A nanobody against a Sel1 repeat family protein from Jiella

The starting design is a nanobody, a single-domain antibody, aimed at a Sel1 repeat family protein from the bacterium Jiella. The target sequence may be just one domain of the full protein. Every structure and every outcome on this page is computed, and nothing here has been measured.

Target sequence: MDIQGFLASVENGGAYVEADLLVDLGMRAALGRDGGVDLVSAHMYFNLADRKGAAGAAVYRQDVAQQMTRAEIVQALKAARHWLSLH
Starting binder sequence: QVQLQESGGGLVQPGGSLRLSCAASGTTIRGRPMGWYRQAPGKERELVASITSRDRPMYAESVEGRFTISRDNVKNTLYLQMNSLKPEDTAMYYCRDYRYASWGQGTQVTVSS

Structure prediction before any mutation:
């Protein structure tokens, strides 16, 4: 299932539902379900989930960051800022 | 007080099976994204399997087809059924609920001939 299909399957809702969706997307990226492990996207999604109030999302973000280079972390932070500018 | 307690690990031969349990107390796990992680000696902790808020399982490629994550909302317990175990599956296994920052003690799985 691609990201578009996954988003379509989530109930319309408030910050709780959206934050859980972002955690799910982060886990999907970290597990490699969309064409290989993508820690940059996982970090971005966990960062966004944390900003949306998902308690503990910072823990998942920190866990993946330990496997990432500094350049990858910078890339993930830029992606999160870009995502927030569009939404 | 919220606790997640892992159990069910042990020593098995290659090709063997184990079922890990993650019993939750002080909270309910219904509808919560959760996962199983493992940490092998000298390696970073890695996500192995997750279950979404809608109970959809997802697996790392290395365990797809061999491991099954499931949740029993009545017993408030998360499971990891591990079949066709390989030496590279040897690790300390932890369950995780993203609402909580701490790790449990984990349960050791050792696959050796």
């Amino acid at each position: 299932m691609d990201i578009q299909g996954f988003l379509a399957s989530v109930e319309n809702g408030g910050a709780y539902v959206e934050a859980d969706l972002l955690v799910d997307l982060g886990m999907r990226a970290a597990l490699g379900r969309d064409g290989g492990v993508d820690l940059v996207s996982a970090h971005m999604y966990f960062n966004l989930a944390d900003r949306k109030g998902a308690a503990g999302a910072a823990v998942y973000r920190q866990d993946v960051a330990q496997q990432m280079t500094r350049a990858e972390i910078v890339q993930a932070l830029k992606a999160a800022r870009h995502w927030l500018s569009l939404h | 007080q919220v606790q997640l307690q892992e159990s069910g690990g042990g020593l098995v031969q290659p090709g063997g099976s184990l079922r890990l349990s993650c019993a939750a107390s002080g909270t309910t796990i219904r509808g919560r994204p959760m996962g199983w992680y493992r940490q092998a000696p000298g390696k970073e902790r890695e996500l192995v399997a997750s279950i979404t808020s809608r109970d959809r399982p997802m697996y790392a490629e290395s365990v797809e087809g061999r491991f099954t994550i499931s949740r029993d909302n009545v017993k408030n317990t998360l499971y990891l059924q591990m079949n066709s175990l390989k030496p590279e599956d040897t690790a300390m296994y932890y369950c995780r609920d993203y609402r909580y920052a701490s790790w449990g003690q984990g349960t050791q799985v050792t696959v050796s001939s």

Numbering is sequential along each chain shown, not an antibody scheme. The predicted site is mostly helical, with two loop stretches at G32–G35 and A55–G56. It mixes acidic residues (D20, D24, D63), basic ones (R28, R33) and a hydrophobic or aromatic surface (M27, L31, V59, Y60). The starting binder sits across it with CDR2, CDR3 and part of its framework. In CDR2, T52 rests against D24, M58 lies on R28, and the backbone of Y59 hydrogen-bonds to R33. In CDR3, Y98 stacks against Y60. From the framework, L47 covers L31 and E64 forms a salt bridge with R33. This design is the first running best.

1. Grafting S53→K onto the running best changes a CDR2 serine that has no lasting contact with the target. The mutation is predicted to leave the binder's grip unchanged, so the running best stays. K53 does form a salt bridge with the target's D20, as a positive charge near an acidic residue can. Perhaps the cost of ordering a long, flexible side chain offsets that gain.

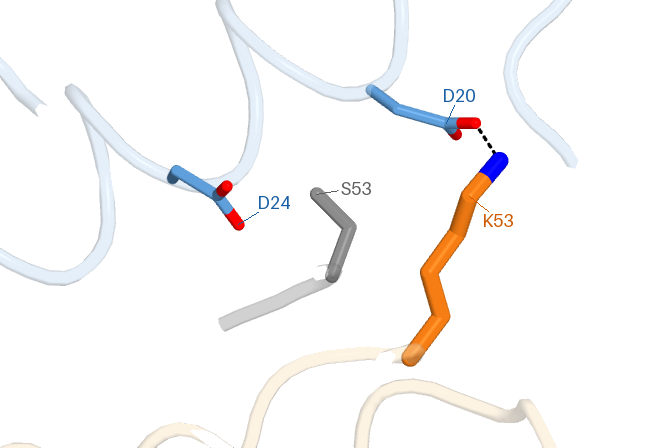
S53→K in close-up, with the old side chain gray, the new one orange and the target's D20 and D24 blue. In every panel, a dashed line is a polar contact in that particular model; some don't hold up in repeat predictions, and the text doesn't count them.

2. Let's talk about Y100→T, in CDR3. The tyrosine only grazes the target's V59. The mutation is predicted to help binding, and it becomes the new running best. T100 itself touches nothing on the target, but contacts appear elsewhere: the binder's P33 now meets A55, and R54 both lies against D20 and forms a salt bridge with it. The benefit may therefore be indirect, coming through those neighbors.

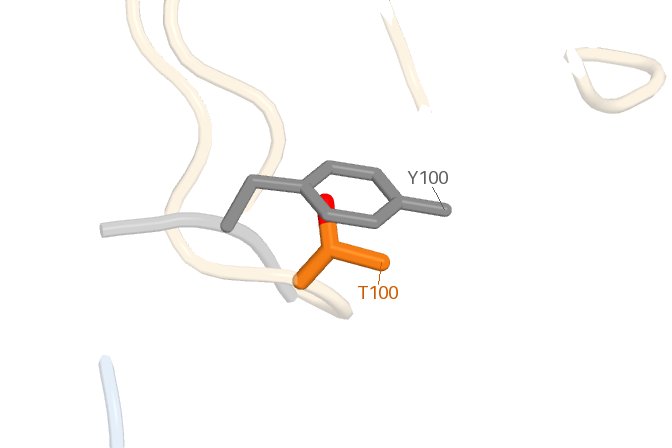
Y100→T in close-up, the old binder laid onto the new pose, with no target residue close enough to be drawn.

3. The R32→N variant is built from the running best. R32 is in CDR1 and has no lasting contact with the target. The variant is predicted to be the stronger binder and is carried forward. N32 makes no contact either, and R54 stops lying against D20, though their salt bridge remains. The contacts don't explain the gain.

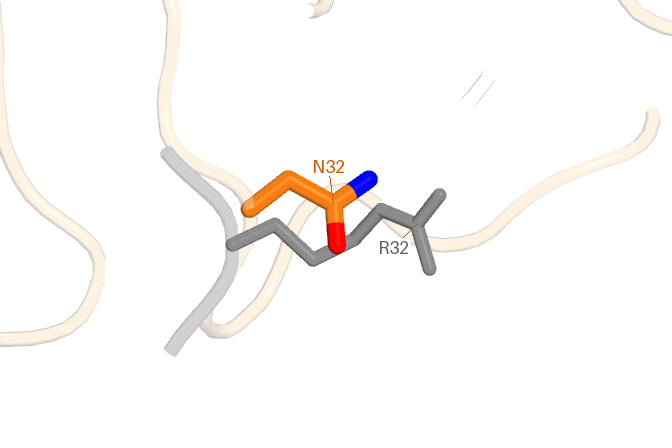
R32→N in close-up, with no target residue close enough to be drawn.

4. Grafting Y98→G onto the running best removes a CDR3 side chain that now covers M27, V59 and Y60 of the target. The mutation is predicted to loosen the grip severely, and the running best stays. G98 keeps only a backbone hydrogen bond to Y60. P33 gains one of the same kind, while M58 loses L31. Glycine has no side chain to cover the surface the tyrosine filled, which probably accounts for much of the loss.

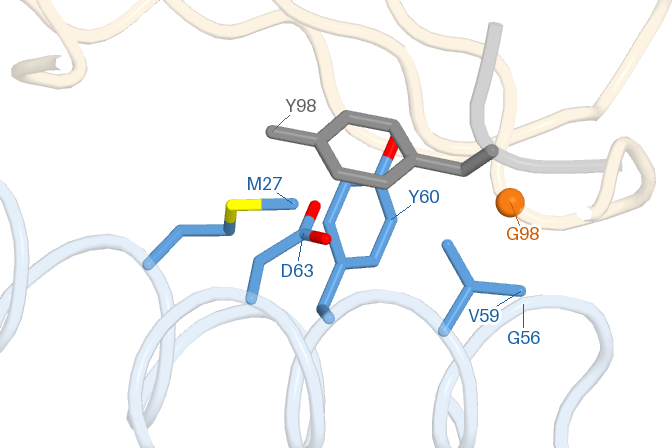
Y98→G in close-up, with the target's M27, G56, V59, Y60 and D63.

5. Let's talk about Y98→N, which puts a small polar side chain where the tyrosine covers M27, V59 and Y60. It is predicted to make no real difference to binding, and the running best stays. N98 still touches Y60 and adds a hydrogen bond to it, while the backbone bond from the binder's R45 to Q67 disappears. The new polar bond may make up for the lost surface.

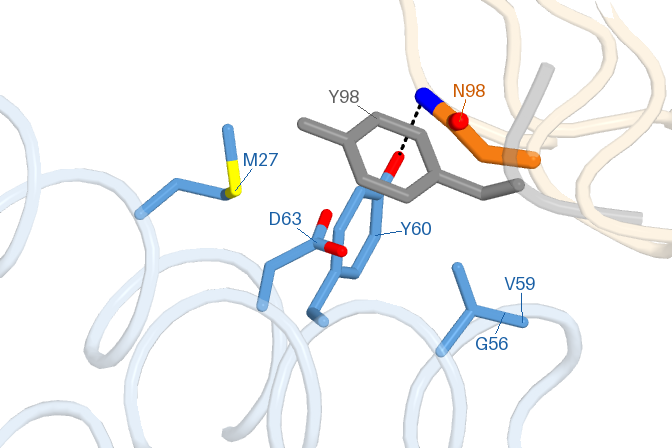
Y98→N in close-up, with the target's M27, G56, V59, Y60 and D63.

6. The Y98→L variant is built from the running best. It replaces the same tyrosine, with its contacts to M27, V59 and Y60, by a purely hydrophobic side chain. It is predicted to be by far the weaker binder and is not kept. The model doesn't settle on a reliable placement, so there are no new contacts to read. Leucine has neither tyrosine's aromatic ring nor asparagine's polar group, which may be why it fares worse than both.

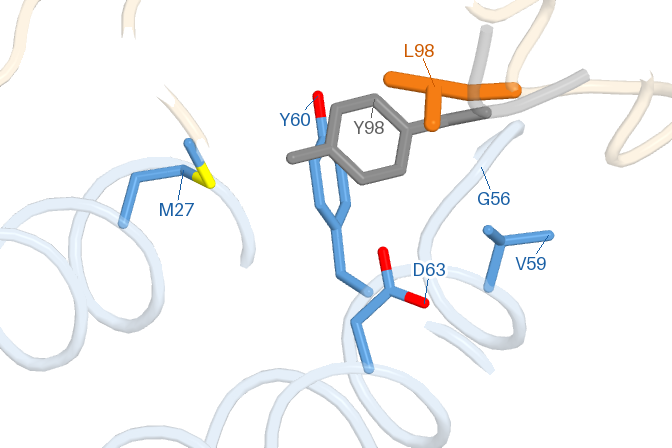
Y98→L in close-up, with the target's M27, G56, V59, Y60 and D63.

7. Grafting Y98→Q onto the running best tries a longer relative of asparagine in place of the tyrosine on M27, V59 and Y60. It is predicted to loosen the grip greatly, and the running best stays. Q98 touches only Y60, with no hydrogen bond recorded, and L47 picks up M27. Without the bond that N98 makes, the lost surface may go uncompensated.

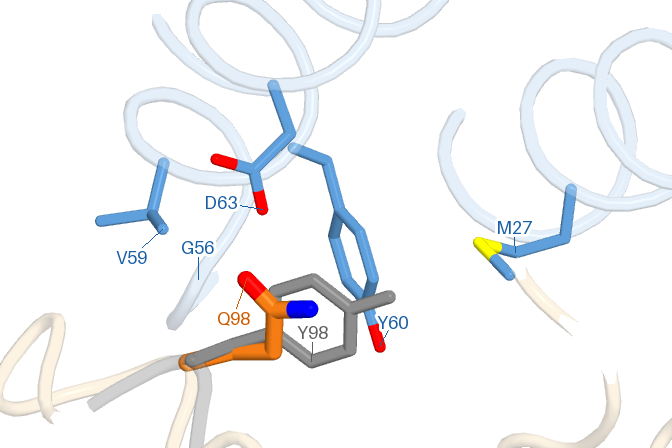
Y98→Q in close-up, with the target's M27, G56, V59, Y60 and D63.

8. Let's talk about A101→V, a slightly larger side chain at a CDR3 position where the alanine rests on the target's V59. It is predicted to hurt binding badly, and the running best stays. V101 still rests on V59, so the listed contact survives. The added bulk may be hard to fit in a close contact.

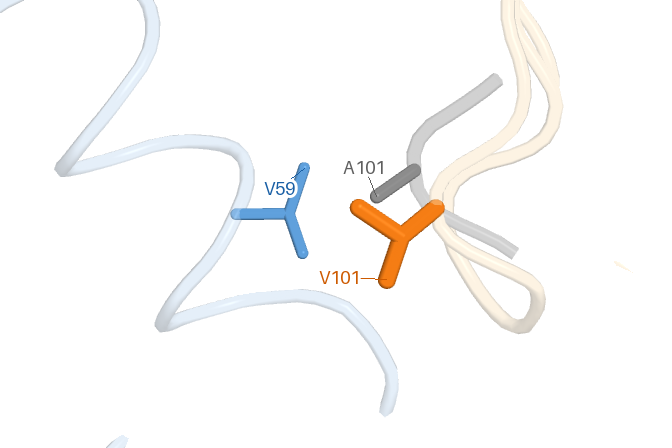
A101→V in close-up, with the target's V59.

9. The S50→L, T52→I variant is built from the running best and changes two CDR2 residues. S50 sits against the target's M27, and T52 just brushes D24. The pair is predicted to be a far weaker binder and is dropped. Neither new side chain gets a trustworthy placement. Both mutations swap a small polar residue for a bulkier hydrophobic one, which may suit this spot poorly, but the pair can't show which one does the harm.

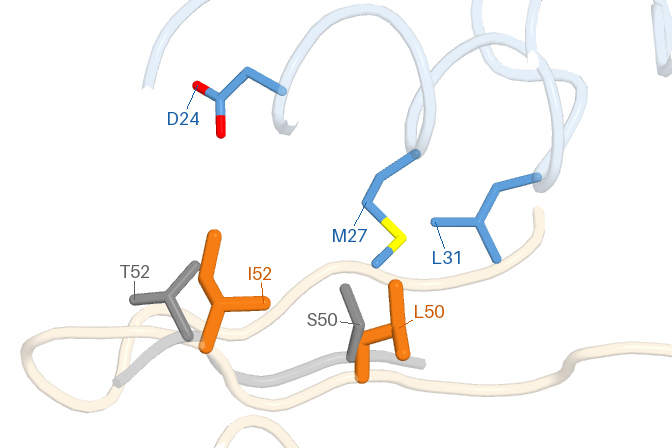
S50→L and T52→I in close-up, with the target's D24, M27 and L31.

10. Grafting R56→K and Y98→I onto the running best alters CDR2 and CDR3 together. R56 forms a salt bridge with D24, and Y98 covers M27, V59 and Y60. The pair is predicted to loosen the grip, and the running best stays. K56 keeps the salt bridge, and I98 reaches G56, V59 and Y60 but not M27. M58 loses D24, while Y37, E44 and L47 gain D63, Q67 and M27 respectively. With contacts both won and lost, the cause stays open, as does each mutation's share.

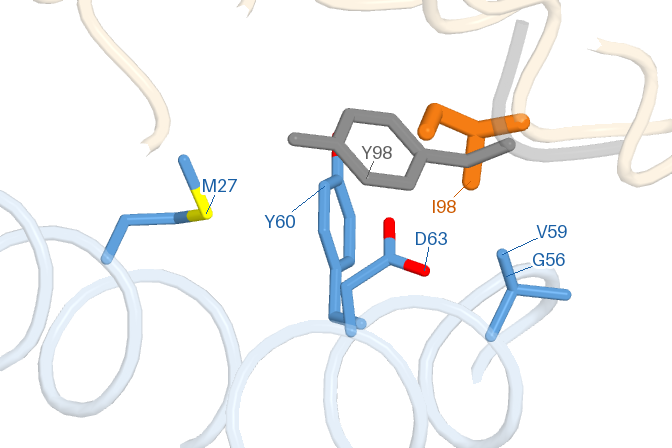
Y98→I in close-up, with the target's M27, G56, V59, Y60 and D63.

11. Let's talk about A101→G, which trims away the small side chain resting on V59. It is predicted to hurt binding badly, and the running best stays. G101 has no lasting contact with the target. Losing the methyl group that met V59 is a likely part of the reason.

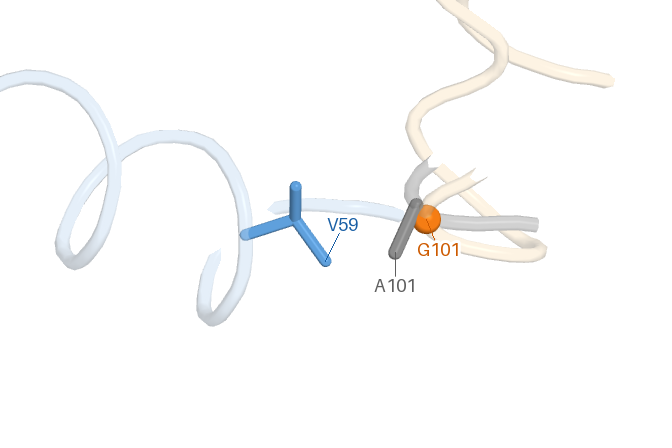
A101→G in close-up, with the target's V59.

12. The Y98→F, A101→Y variant is built from the running best. Y98 covers M27, V59 and Y60, and A101 rests on V59. The variant is predicted to be much the weaker binder and is not kept. F98 holds on to Y60 alone, while Y101 touches V59 and Q62. The large side chain at 101 may crowd the loop, but the two effects can't be separated here.

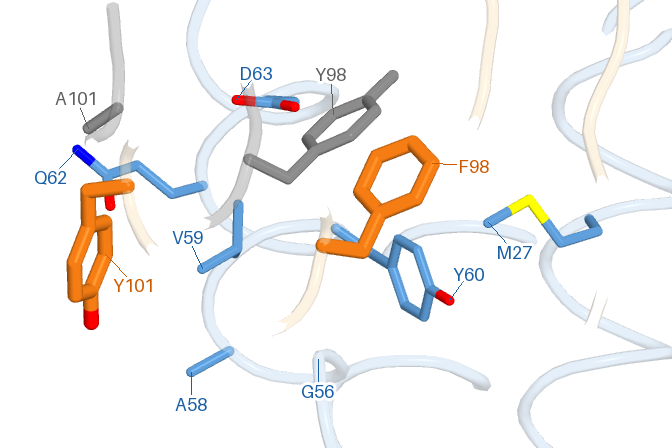
Y98→F and A101→Y in close-up, with the target's M27, G56, A58, V59, Y60, Q62 and D63.

13. Grafting M58→E onto the running best puts a negative charge in CDR2, where the methionine spreads over D24, M27, R28, L31 and R33. It is predicted to loosen the grip, and the running best stays. E58 gains a salt bridge with R28 but touches nothing else. One charge pair probably doesn't repay the loss of so much hydrophobic contact.

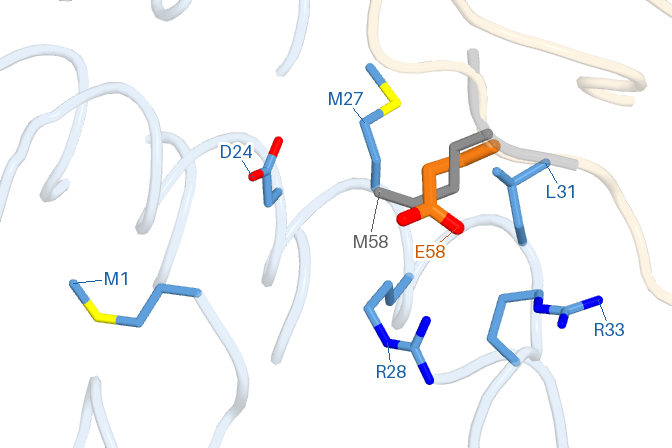
M58→E in close-up, with the target's M1, D24, M27, R28, L31 and R33.

14. Let's talk about P33→F, in CDR1. The proline lightly touches A55, G56 and Y60. The mutation is predicted to hurt binding badly, and the running best stays. F33 has no dependable placement in the model. A large aromatic ring may simply be too big for the space the compact proline occupies.

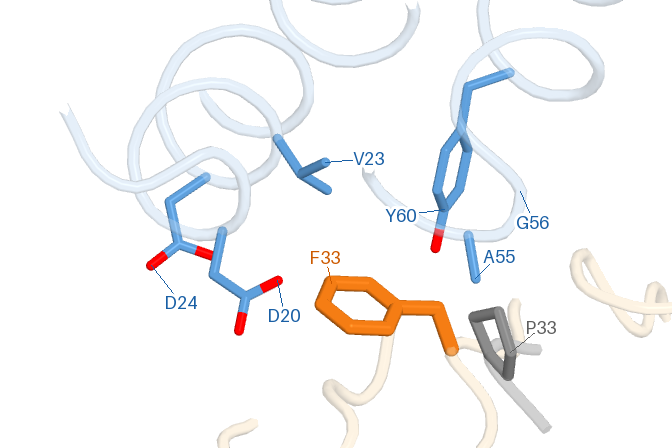
P33→F in close-up, with the target's D20, V23, D24, A55, G56 and Y60.

15. The T52→S, R99→G variant is built from the running best. T52 in CDR2 brushes D24, and R99 in CDR3 has no lasting contact. The variant is predicted to be the stronger binder and becomes the new running best. Neither S52 nor G99 holds a contact with the target, so the contacts don't explain the gain, and the credit can't be divided between them.

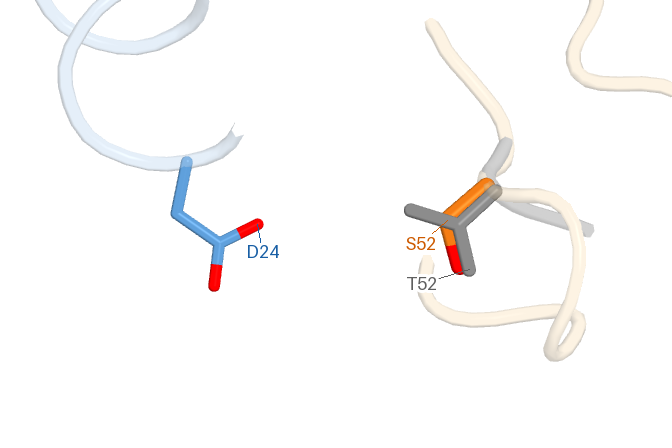
T52→S in close-up, with the target's D24.

16. Grafting R96→K onto the running best swaps one positive CDR3 side chain for another, at a position that forms a salt bridge with D63. It is predicted to loosen the grip greatly, and the running best stays. K96 keeps the salt bridge, so charge alone is evidently not enough. Arginine can form more hydrogen bonds than lysine, which may matter here.

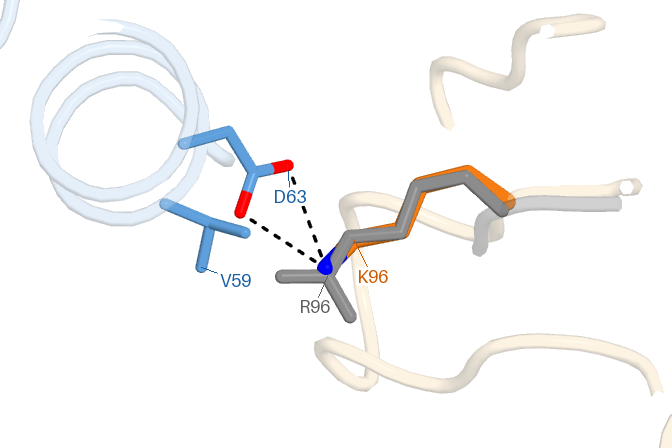
R96→K in close-up, with the target's V59 and D63.

17. Let's talk about Y98→W. In the current running best, the tyrosine covers V59 and Y60. The mutation is predicted to help binding, and it is carried forward as the new running best. W98 covers M27, V59 and Y60 and adds a hydrogen bond to D63. Tryptophan offers a larger aromatic surface and still has a polar N–H group, a combination that plausibly suits this mixed patch.

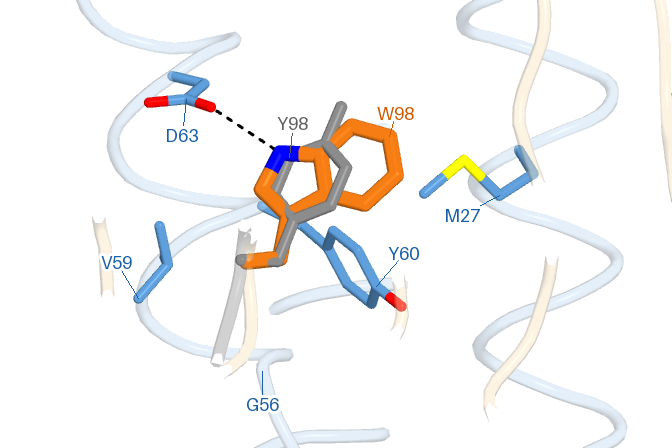
Y98→W in close-up, with the target's M27, G56, V59, Y60 and D63.

18. The R54→Y, Y59→P variant is built from the running best. In CDR2, R54 forms a salt bridge with D20, and the backbone of Y59 hydrogen-bonds to R33. The variant is predicted to be neither stronger nor weaker, so the running best stays. Y54 makes a hydrogen bond to D20, and P59 keeps the backbone bond to R33. A60 gains L31, and E61 gains a backbone-to-backbone bond with it. These new contacts may offset the lost salt bridge.

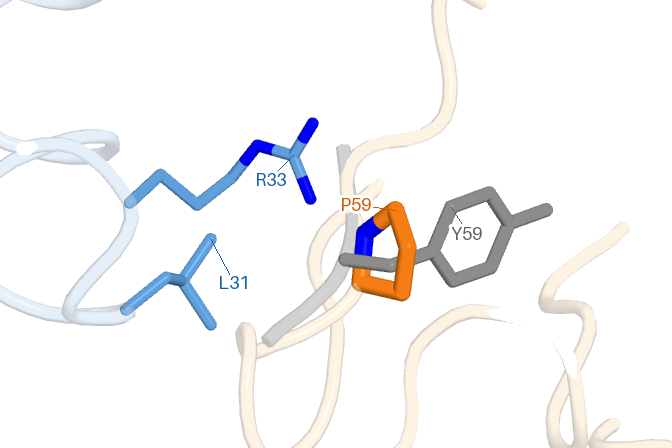
Y59→P in close-up, with the target's L31 and R33.

The overall best is therefore the variant from paragraph 17, which carries Y100→T, R32→N, T52→S, R99→G and Y98→W. It is predicted to bind far better than the starting design.

Final binder sequence: QVQLQESGGGLVQPGGSLRLSCAASGTTIRGNPMGWYRQAPGKERELVASISSRDRPMYAESVEGRFTISRDNVKNTLYLQMNSLKPEDTAMYYCRDWGTASWGQGTQVTVSS

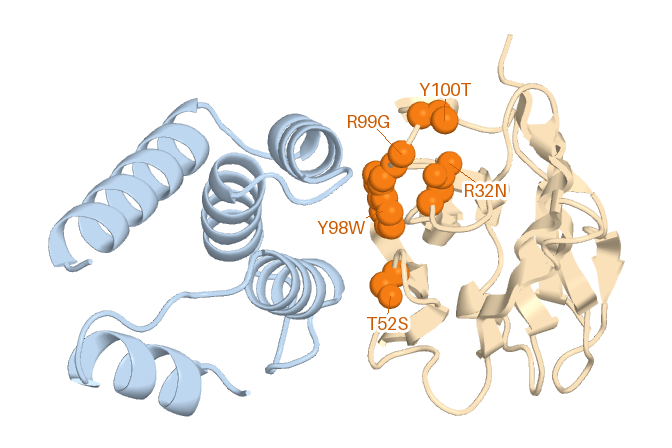
The whole final complex, with the target pale blue, the binder pale orange and the side chains that differ from the start as orange spheres.

What this target wants from a binder, as far as the predictions go, is a well-filled CDR3 contact flanked by charge pairs. Position 98 is the center, facing M27, V59, Y60 and D63. The predictions favor a large aromatic side chain with a polar group, tryptophan above tyrosine. Asparagine holds level with tyrosine, but glycine, leucine and glutamine are costly. Isoleucine and phenylalanine appear only in losing pairs, so their own effect is uncertain.

Beside it, position 101 favors alanine against V59: both glycine and valine are predicted to be much worse, and tyrosine also fails, though alongside another mutation. Position 96 favors arginine facing D63, and lysine is no substitute despite its equal charge. Position 33 favors a compact proline over phenylalanine.

In CDR2, position 58 favors a broad hydrophobic side chain like methionine over glutamate. Positions 54 and 56 pair with D20 and D24. Arginine serves at both, but tyrosine at 54 and lysine at 56 were tried only in pairs, so how strict these positions are is unclear. Bulky hydrophobic residues at 50 and 52 together are best avoided. The framework contacts from L47, E61 and E64 to L31 and R33 persist in the final model, but no mutation tests them directly.

Finally, a new contact is no guarantee of a gain, as K53 shows, and some predicted gains, such as N32, come with no contact to explain them.